Engineer: The target is a DUF5753 domain-containing protein from Streptomycetaceae: MPYISLEESASGVTDYSCTFLMGLLQTPEYAAAVMRASFPRETEDQIKERVELRMRRQAVLERDDPPLLWVIVHEAVLRTAVGGAAVMVGQIDHLMVLMQSPHVTLQVLPYKAGAAPSHLPFTLLALDGKPHAVYAETPTHGGQVDKTPSVVASAVNMFDRLRMAACSEEESLVLIRKIMEDHAK

The starting nanobody is: QVQLVESGGGSVQPGESLRLSCQASGRLSDFASMAWYRQAPGKQRELVARIYPSGFAMYGDSAWGRFTISRDNTRNTVYLQMTSLNVEDTAVYYCNGEKAEIDSYEEDNDYWGRGTQVTVSS

Predicted starting complex, target first:
């Protein structure tokens, strides 16, 4: 089952971001900057098409019964100047808009937390309220979906440890605002 | 074509307050940010305050601590509440809206109102 179909069916999406923001949270400008870096020989029209596909995936967040989205973002992701300062200001503002939704929980894993329990990003997908699959990208072969119960259980435990190390939602918002100010200066 | 119309300007005495309004003909959510700028005679236009869709706001040095920018998406209006006005605040105040770069395939992504005069005199 391809990842997109699972994401569309999910009752819950749990994500740890340590390099780039997950696609469901990205603005078009941020997505374009990431894709230009990944596909430097593509034309602007090809990049635009990739961005449009990514933005269409985000419709899952706007349906009547959106999935519960729980994201932990490493502080480094927010401080990396993807697309430059203006793009990052817009992207971080978008996160704060999303955080106003009762269906979205976003926390920051701060630098002061030290070594994160995971140095690789991953996404957990829940169906009918139960953990179902783990998605992780590889450096060379795109993403892998793994439904093996022991792998899923391991990822759940890892996300629990990430939650314990992360800032609270309120503390995260304070830090996010400061980071936005730092980019805007 | 989106239009921005400022109102609420006028003459006041030092120490008084004034509230400026900027009505957009379209949705405020179509803009990446909204801002107030001002230009005094013989001076360059300067940023007074900027507000983003989240409600996050940033202020220019001259406005910090005295002015508050806010937005009302249901009325498509941005406000500038000015307090403790002094003669140096006399200027034409302009509403500005900026659209995101990816939407800038349109010819303009930077929109300005015609301005409203604020005069502070004793």

How does it sit?

Analyst: Every structure and binding verdict here is computed, not measured, and numbering is sequential along each chain. CDR2 makes most of the contact. Its Y52 rests on target V89, D93 and M180, while S54 hydrogen-bonds to target D93 and Q100 and touches M96. Binder F56 lies against target M96, R177, M180 and E181, and binder M58 against A184. In CDR3, I102 meets target P28.

Engineer: What's the predicted effect of Y52R on binding?

Analyst: Negative, strongly. No reliable pose emerges. Arginine might seem to suit target D93, but it gives up a flat ring that probably fits the greasy V89 and M180 better.

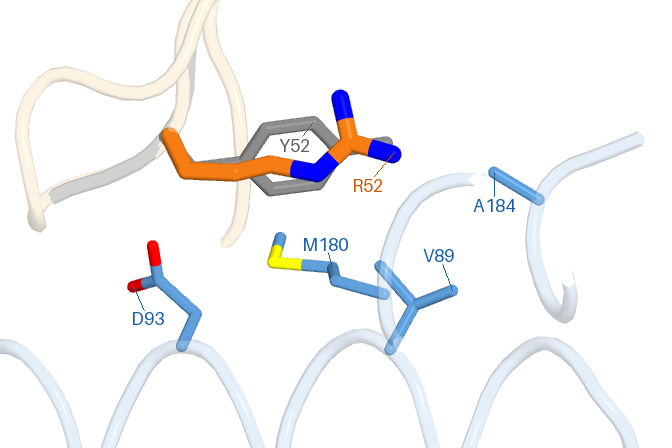
Y52R is overlaid on the earlier pose near target V89, D93 and M180, with the old side chain gray, the new one orange and target residues blue. Throughout, dashed lines are the polar contacts of just the one model drawn; the text follows the consensus of the predictions, so the two can differ.

Engineer: Estimate whether S54G with Y105H improves, impairs or maintains binding.

Analyst: Likely impairs it severely, leaving no dependable placement. Glycine removes the hydroxyl that bonds to target D93, while Y105, in CDR3, only grazes target K48. I suspect the serine, but the pair doesn't isolate it.

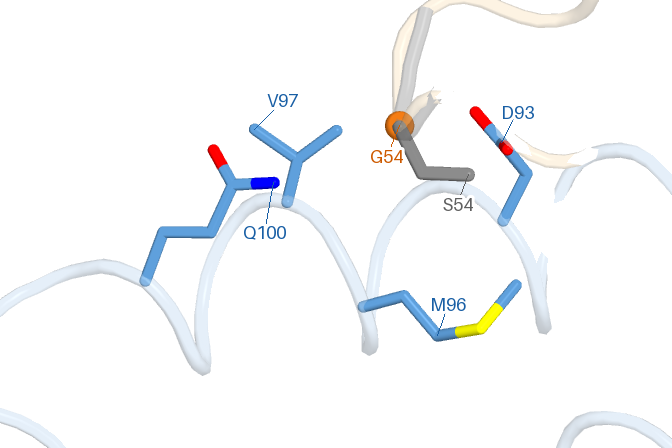
S54G is overlaid on the earlier pose beside target D93, M96 and Q100.

Engineer: Predict the consequence of S54T for target engagement.

Analyst: Probably much weaker engagement, again without a trustworthy pose. Threonine keeps a hydroxyl, so its extra methyl may crowd the spot between target D93 and M96.

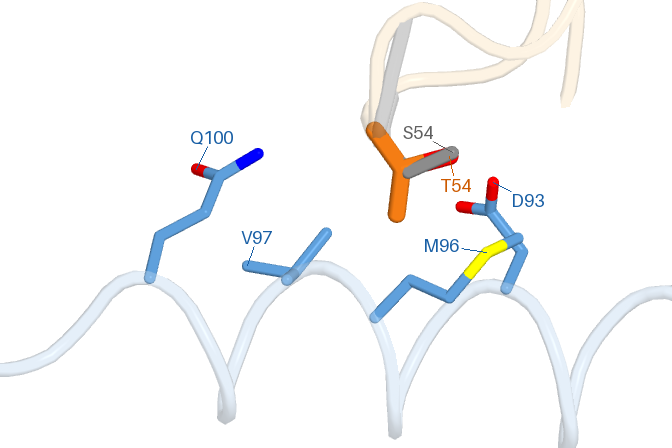
S54T is overlaid on the earlier pose beside target D93, M96 and Q100.

Engineer: What's the expected effect of S54A with A100P?

Analyst: Sharply negative, with no convincing complex. Alanine cannot make serine's side-chain bond to target D93, and proline restricts CDR3 where A100 brushes target E29. Either could contribute.

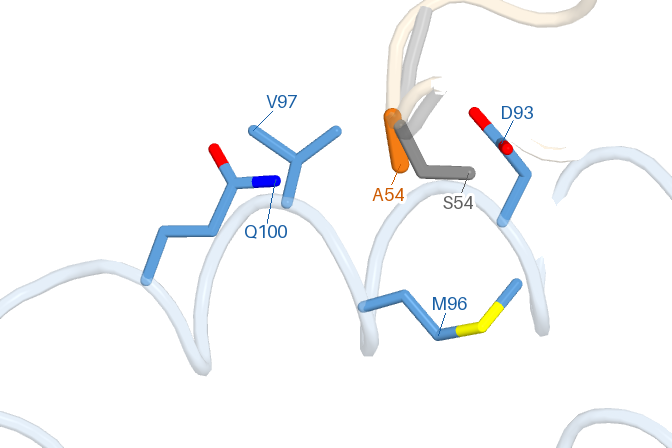
S54A is overlaid on the earlier pose near target D93, M96 and Q100.

Engineer: How do you estimate binding responds to P53R with S104I?

Analyst: It likely improves, making this candidate the incumbent. In CDR2, P53 only skims target D93 and V97, whereas R53 forms a backbone hydrogen bond to D93, perhaps because replacing proline frees an amide hydrogen. In CDR3, position 104 goes from no stable contact to lightly touching target A32 and R36. The credit can't be divided.

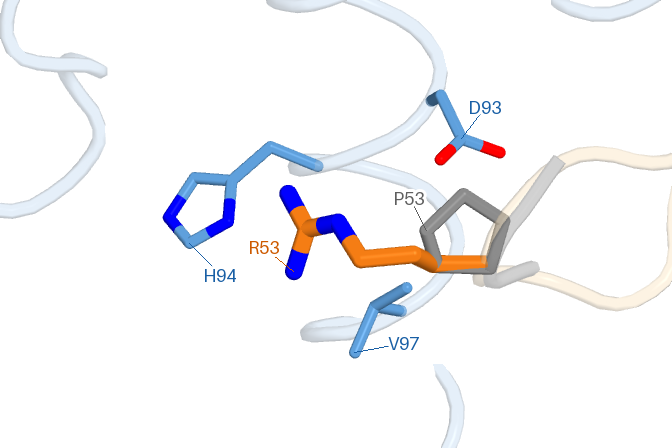
P53R is shown with target D93, H94 and V97.

Engineer: What do you predict for S54Y with Y105M?

Analyst: Probably far weaker engagement, with no credible pose. Y105 rests on target K48 in the incumbent, so both substitutions disturb contacts. Every replacement for S54 so far fares badly, suggesting it needs both its small size and its hydroxyl, though only threonine appears alone.

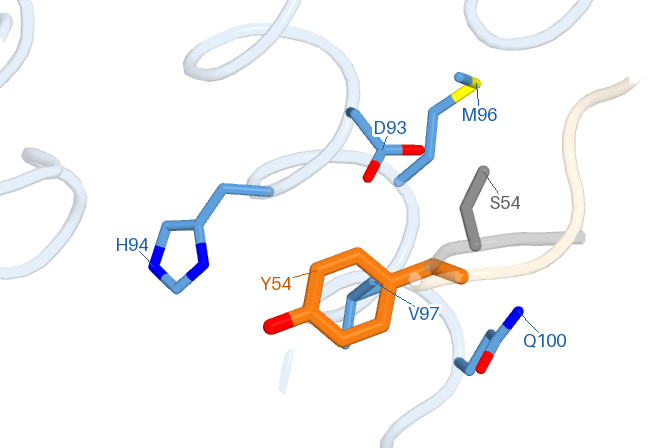
S54Y is overlaid on the earlier pose near target D93, M96 and Q100.

Engineer: And the predicted effect of A100Y with E106D?

Analyst: Positive, and both are carried forward. Where alanine grazes target E29, tyrosine spreads across T27, P28 and E29, plausibly because a ring stacks well on proline. Position 106, also in CDR3, has no lasting contact either way. The pose shifts too: binder R53 gains target V97, F56 gains A184 and E101 gains E29, while Y105 leaves K48. The tyrosine alone can't be credited.

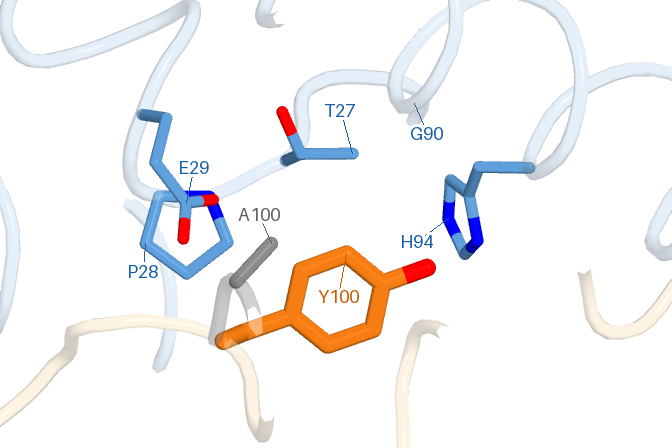
A100Y is shown with target T27, P28 and E29.

Engineer: What's your estimate for E101G?

Analyst: Likely improves binding, giving a new incumbent. This CDR3 position keeps its backbone hydrogen bond to target E29 but stops pressing one glutamate against another. Relief of that repulsion is a plausible cause, as is glycine's flexibility. Binder I102 also picks up target K48.

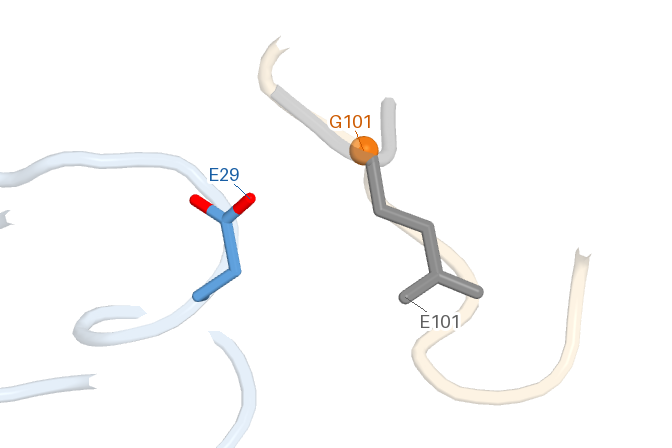
E101G is shown beside target E29.

Engineer: Predict engagement after I102R with D110A.

Analyst: Probably stronger, so both stay. Position 102 trades packing on target K48 and V51 for a backbone hydrogen bond to E29. Position 110, later in CDR3, has no steady contact in either form. Binder Y52 gains target G90, F56 gains V89 and I104 gains A32, while Y100 loses E29. A more positive loop may suit acidic E29, but neither substitution is isolated.

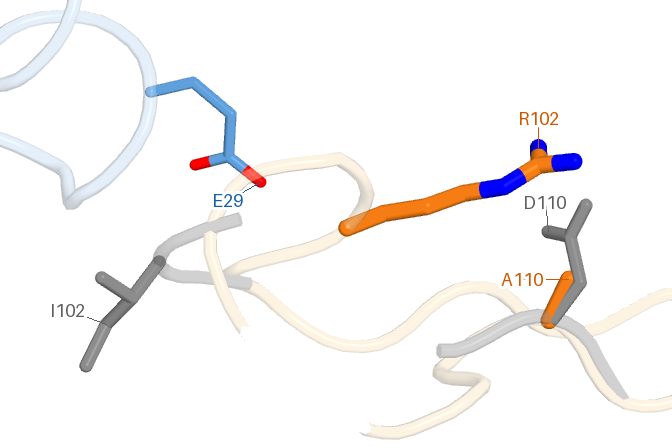
I102R and D110A are shown with target E29, the old binder overlaid on the new pose.

Engineer: What effect is expected from Y52N?

Analyst: A heavily negative one, and the pose becomes uncertain. Asparagine is probably too short and polar to cover target V89, G90 and D93. Like arginine, it lacks the ring.

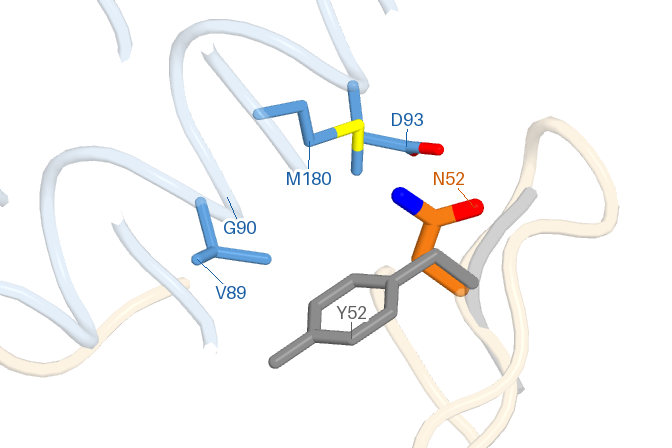
Y52N is overlaid on the earlier pose near target V89, G90 and D93.

Engineer: Estimate binding with Y100P and Y105N.

Analyst: Likely badly impaired. P100 merely brushes target E29 instead of covering T27 and P28. N105 loses the hold that Y105 now has on target K48, V51 and E52. The binder shifts, and CDR2 trades target V89, G90 and V97 contacts for new ones at M96, Q100 and M180. Those apparently don't make up for two lost rings.

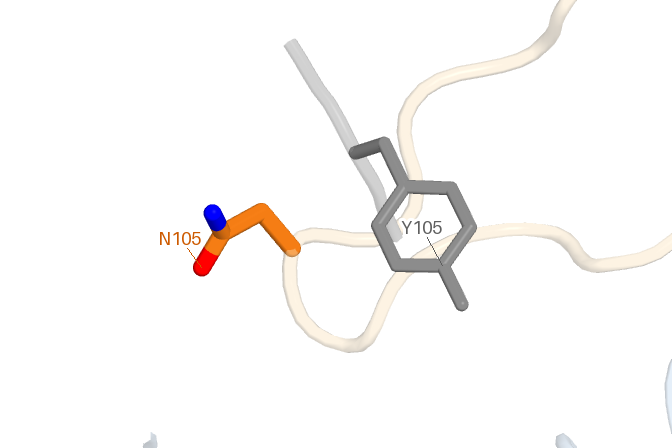
Y105N is shown with the old binder overlaid on the new pose.

Engineer: What engagement do you predict for Y52T with G101T?

Analyst: Probably much weaker, with no reliable docking. Threonine removes the ring over target V89, G90 and D93, and adds a branch where G101 bonds to target E29. The earlier single substitutions suggest losing Y52 could be enough.

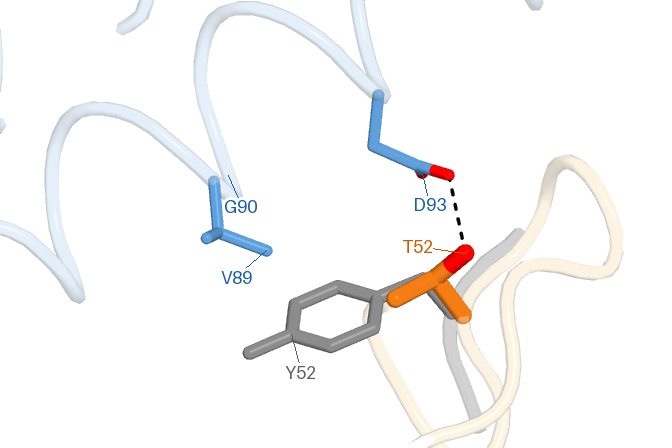
Y52T is shown with target V89, G90 and D93.

Engineer: The predicted effect of D103F?

Analyst: Neutral, so the incumbent stays. Both residues only graze target R36. This CDR3 side chain seems too peripheral for charge or bulk to matter much.

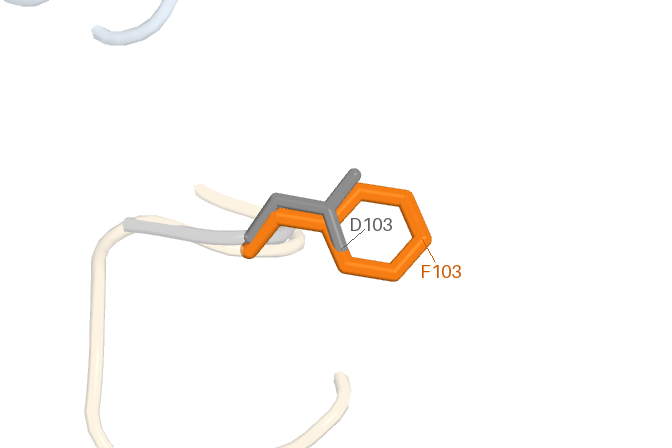
D103F is shown in close-up.

Engineer: And your estimate for R102Q with Y105R?

Analyst: Likely impairs binding greatly. Q102 loses the backbone bond to target E29, and R105 leaves K48, V51 and E52, possibly repelled by the lysine. The pose moves, with CDR2 exchanging target V89, G90 and V97 for M96, R177 and M180. Either substitution could be responsible.

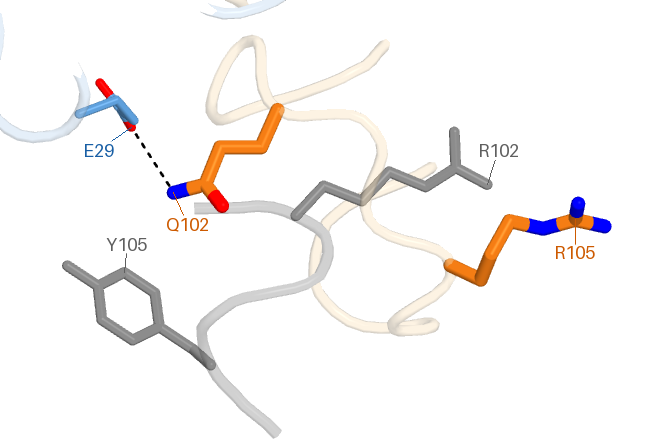
Y105R and R102Q are shown with target E29, the old binder overlaid on the new pose.

Engineer: Predict the consequence of Y52F with Y100P.

Analyst: Probably weaker engagement. F52 keeps target V89 and D93 but loses G90, and P100 keeps target P28 but loses T27. The drop is milder than with other replacements for Y52, which fits the ring mattering most. The cost of its hydroxyl can't be separated from the proline's.

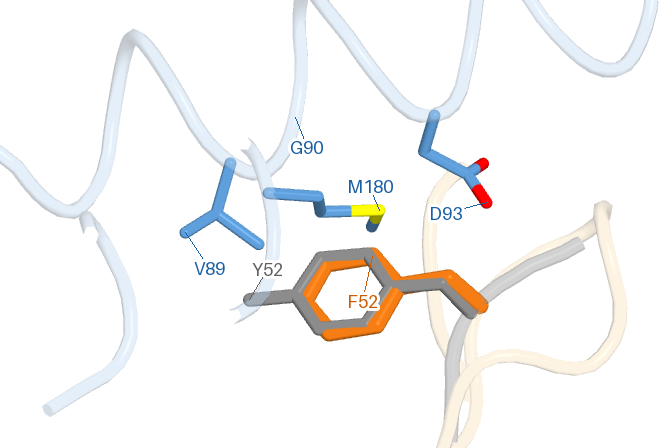
Y52F is shown with target V89, G90 and D93.

Engineer: What's the expected effect of R102K with I104E?

Analyst: Strongly negative. Lysine keeps the charge but loses the bond to target E29, only skimming E52. E104 forms a salt bridge with target R36, yet sits near the like-charged E44 and abandons isoleucine's packing on E29, A32 and V51. Binder Y105 also loses target E52. The salt bridge seems poor compensation.

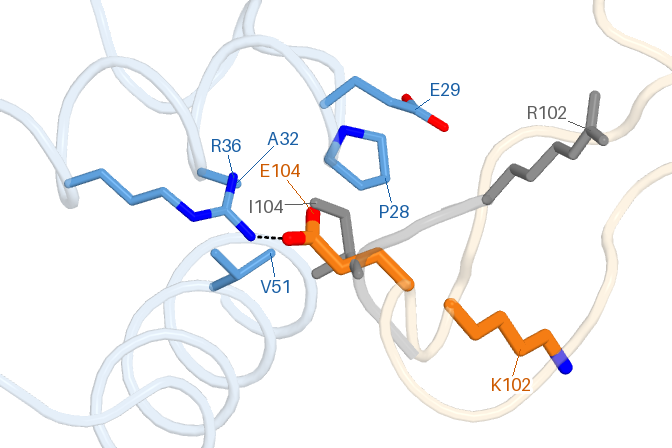
I104E and R102K are shown with target E29, A32, R36 and V51.

Engineer: Estimate what F56L with G101H does to binding.

Analyst: Likely impairs it severely. F56 spans target V89, M180, E181 and A184, whereas leucine reaches only R177 and M180. H101 keeps the backbone bond and presses on target E29, perhaps crowding the loop. Binder Y52 loses target G90, Y100 loses P28 and I104 loses E29. New contacts, including a salt bridge from binder D103 to target K48, don't appear to offset this, and the blame can't be assigned.

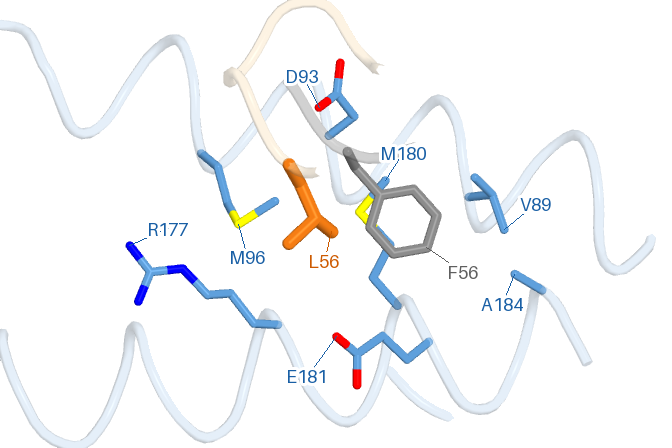
F56L is shown with target V89, R177, M180, E181 and A184.

Engineer: Which candidate is best overall?

Analyst: The one carrying P53R, A100Y, E101G, I102R, S104I, E106D and D110A. It is predicted to bind far better than the start, with a confidently modelled interface: QVQLVESGGGSVQPGESLRLSCQASGRLSDFASMAWYRQAPGKQRELVARIYRSGFAMYGDSAWGRFTISRDNTRNTVYLQMTSLNVEDTAVYYCNGEKYGRDIYDEDNAYWGRGTQVTVSS

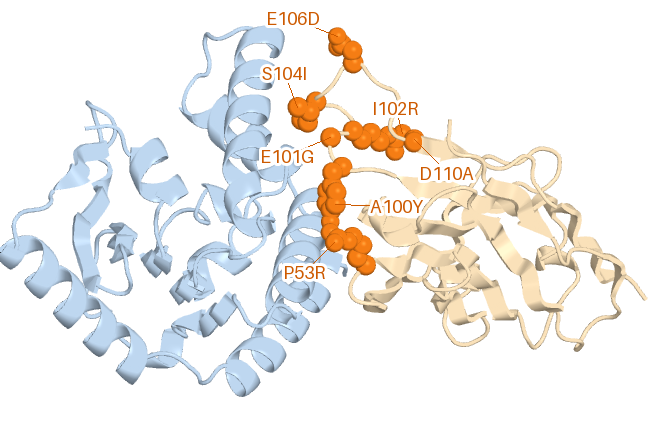
The final complex shows the target in pale blue and the binder in pale orange, with substituted side chains as orange spheres.

Engineer: What does this target want from a binder?

Analyst: The predictions favor two adjoining grips. In CDR2, they favor tyrosine at 52 over target V89, G90 and D93, a backbone bond from R53 to D93, and serine at 54 bonding to that same aspartate. F56 covers the target's helical surface from M180 to A184, helped by M58.

In CDR3, they favor tyrosine at 100 on target T27 and P28, then glycine and arginine making backbone bonds to E29. Hydrophobic I104 sits on target A32 and V51, and Y105 on K48, V51 and E52, with binder D106 forming a salt bridge to K48. Position 103 looks tolerant.

They disfavor replacing S54, removing the ring at 52 and placing glutamate at 101. On evidence from paired substitutions only, they also disfavor losing the rings at 56, 100 and 105, replacing R102, or trading I104's packing for a charge.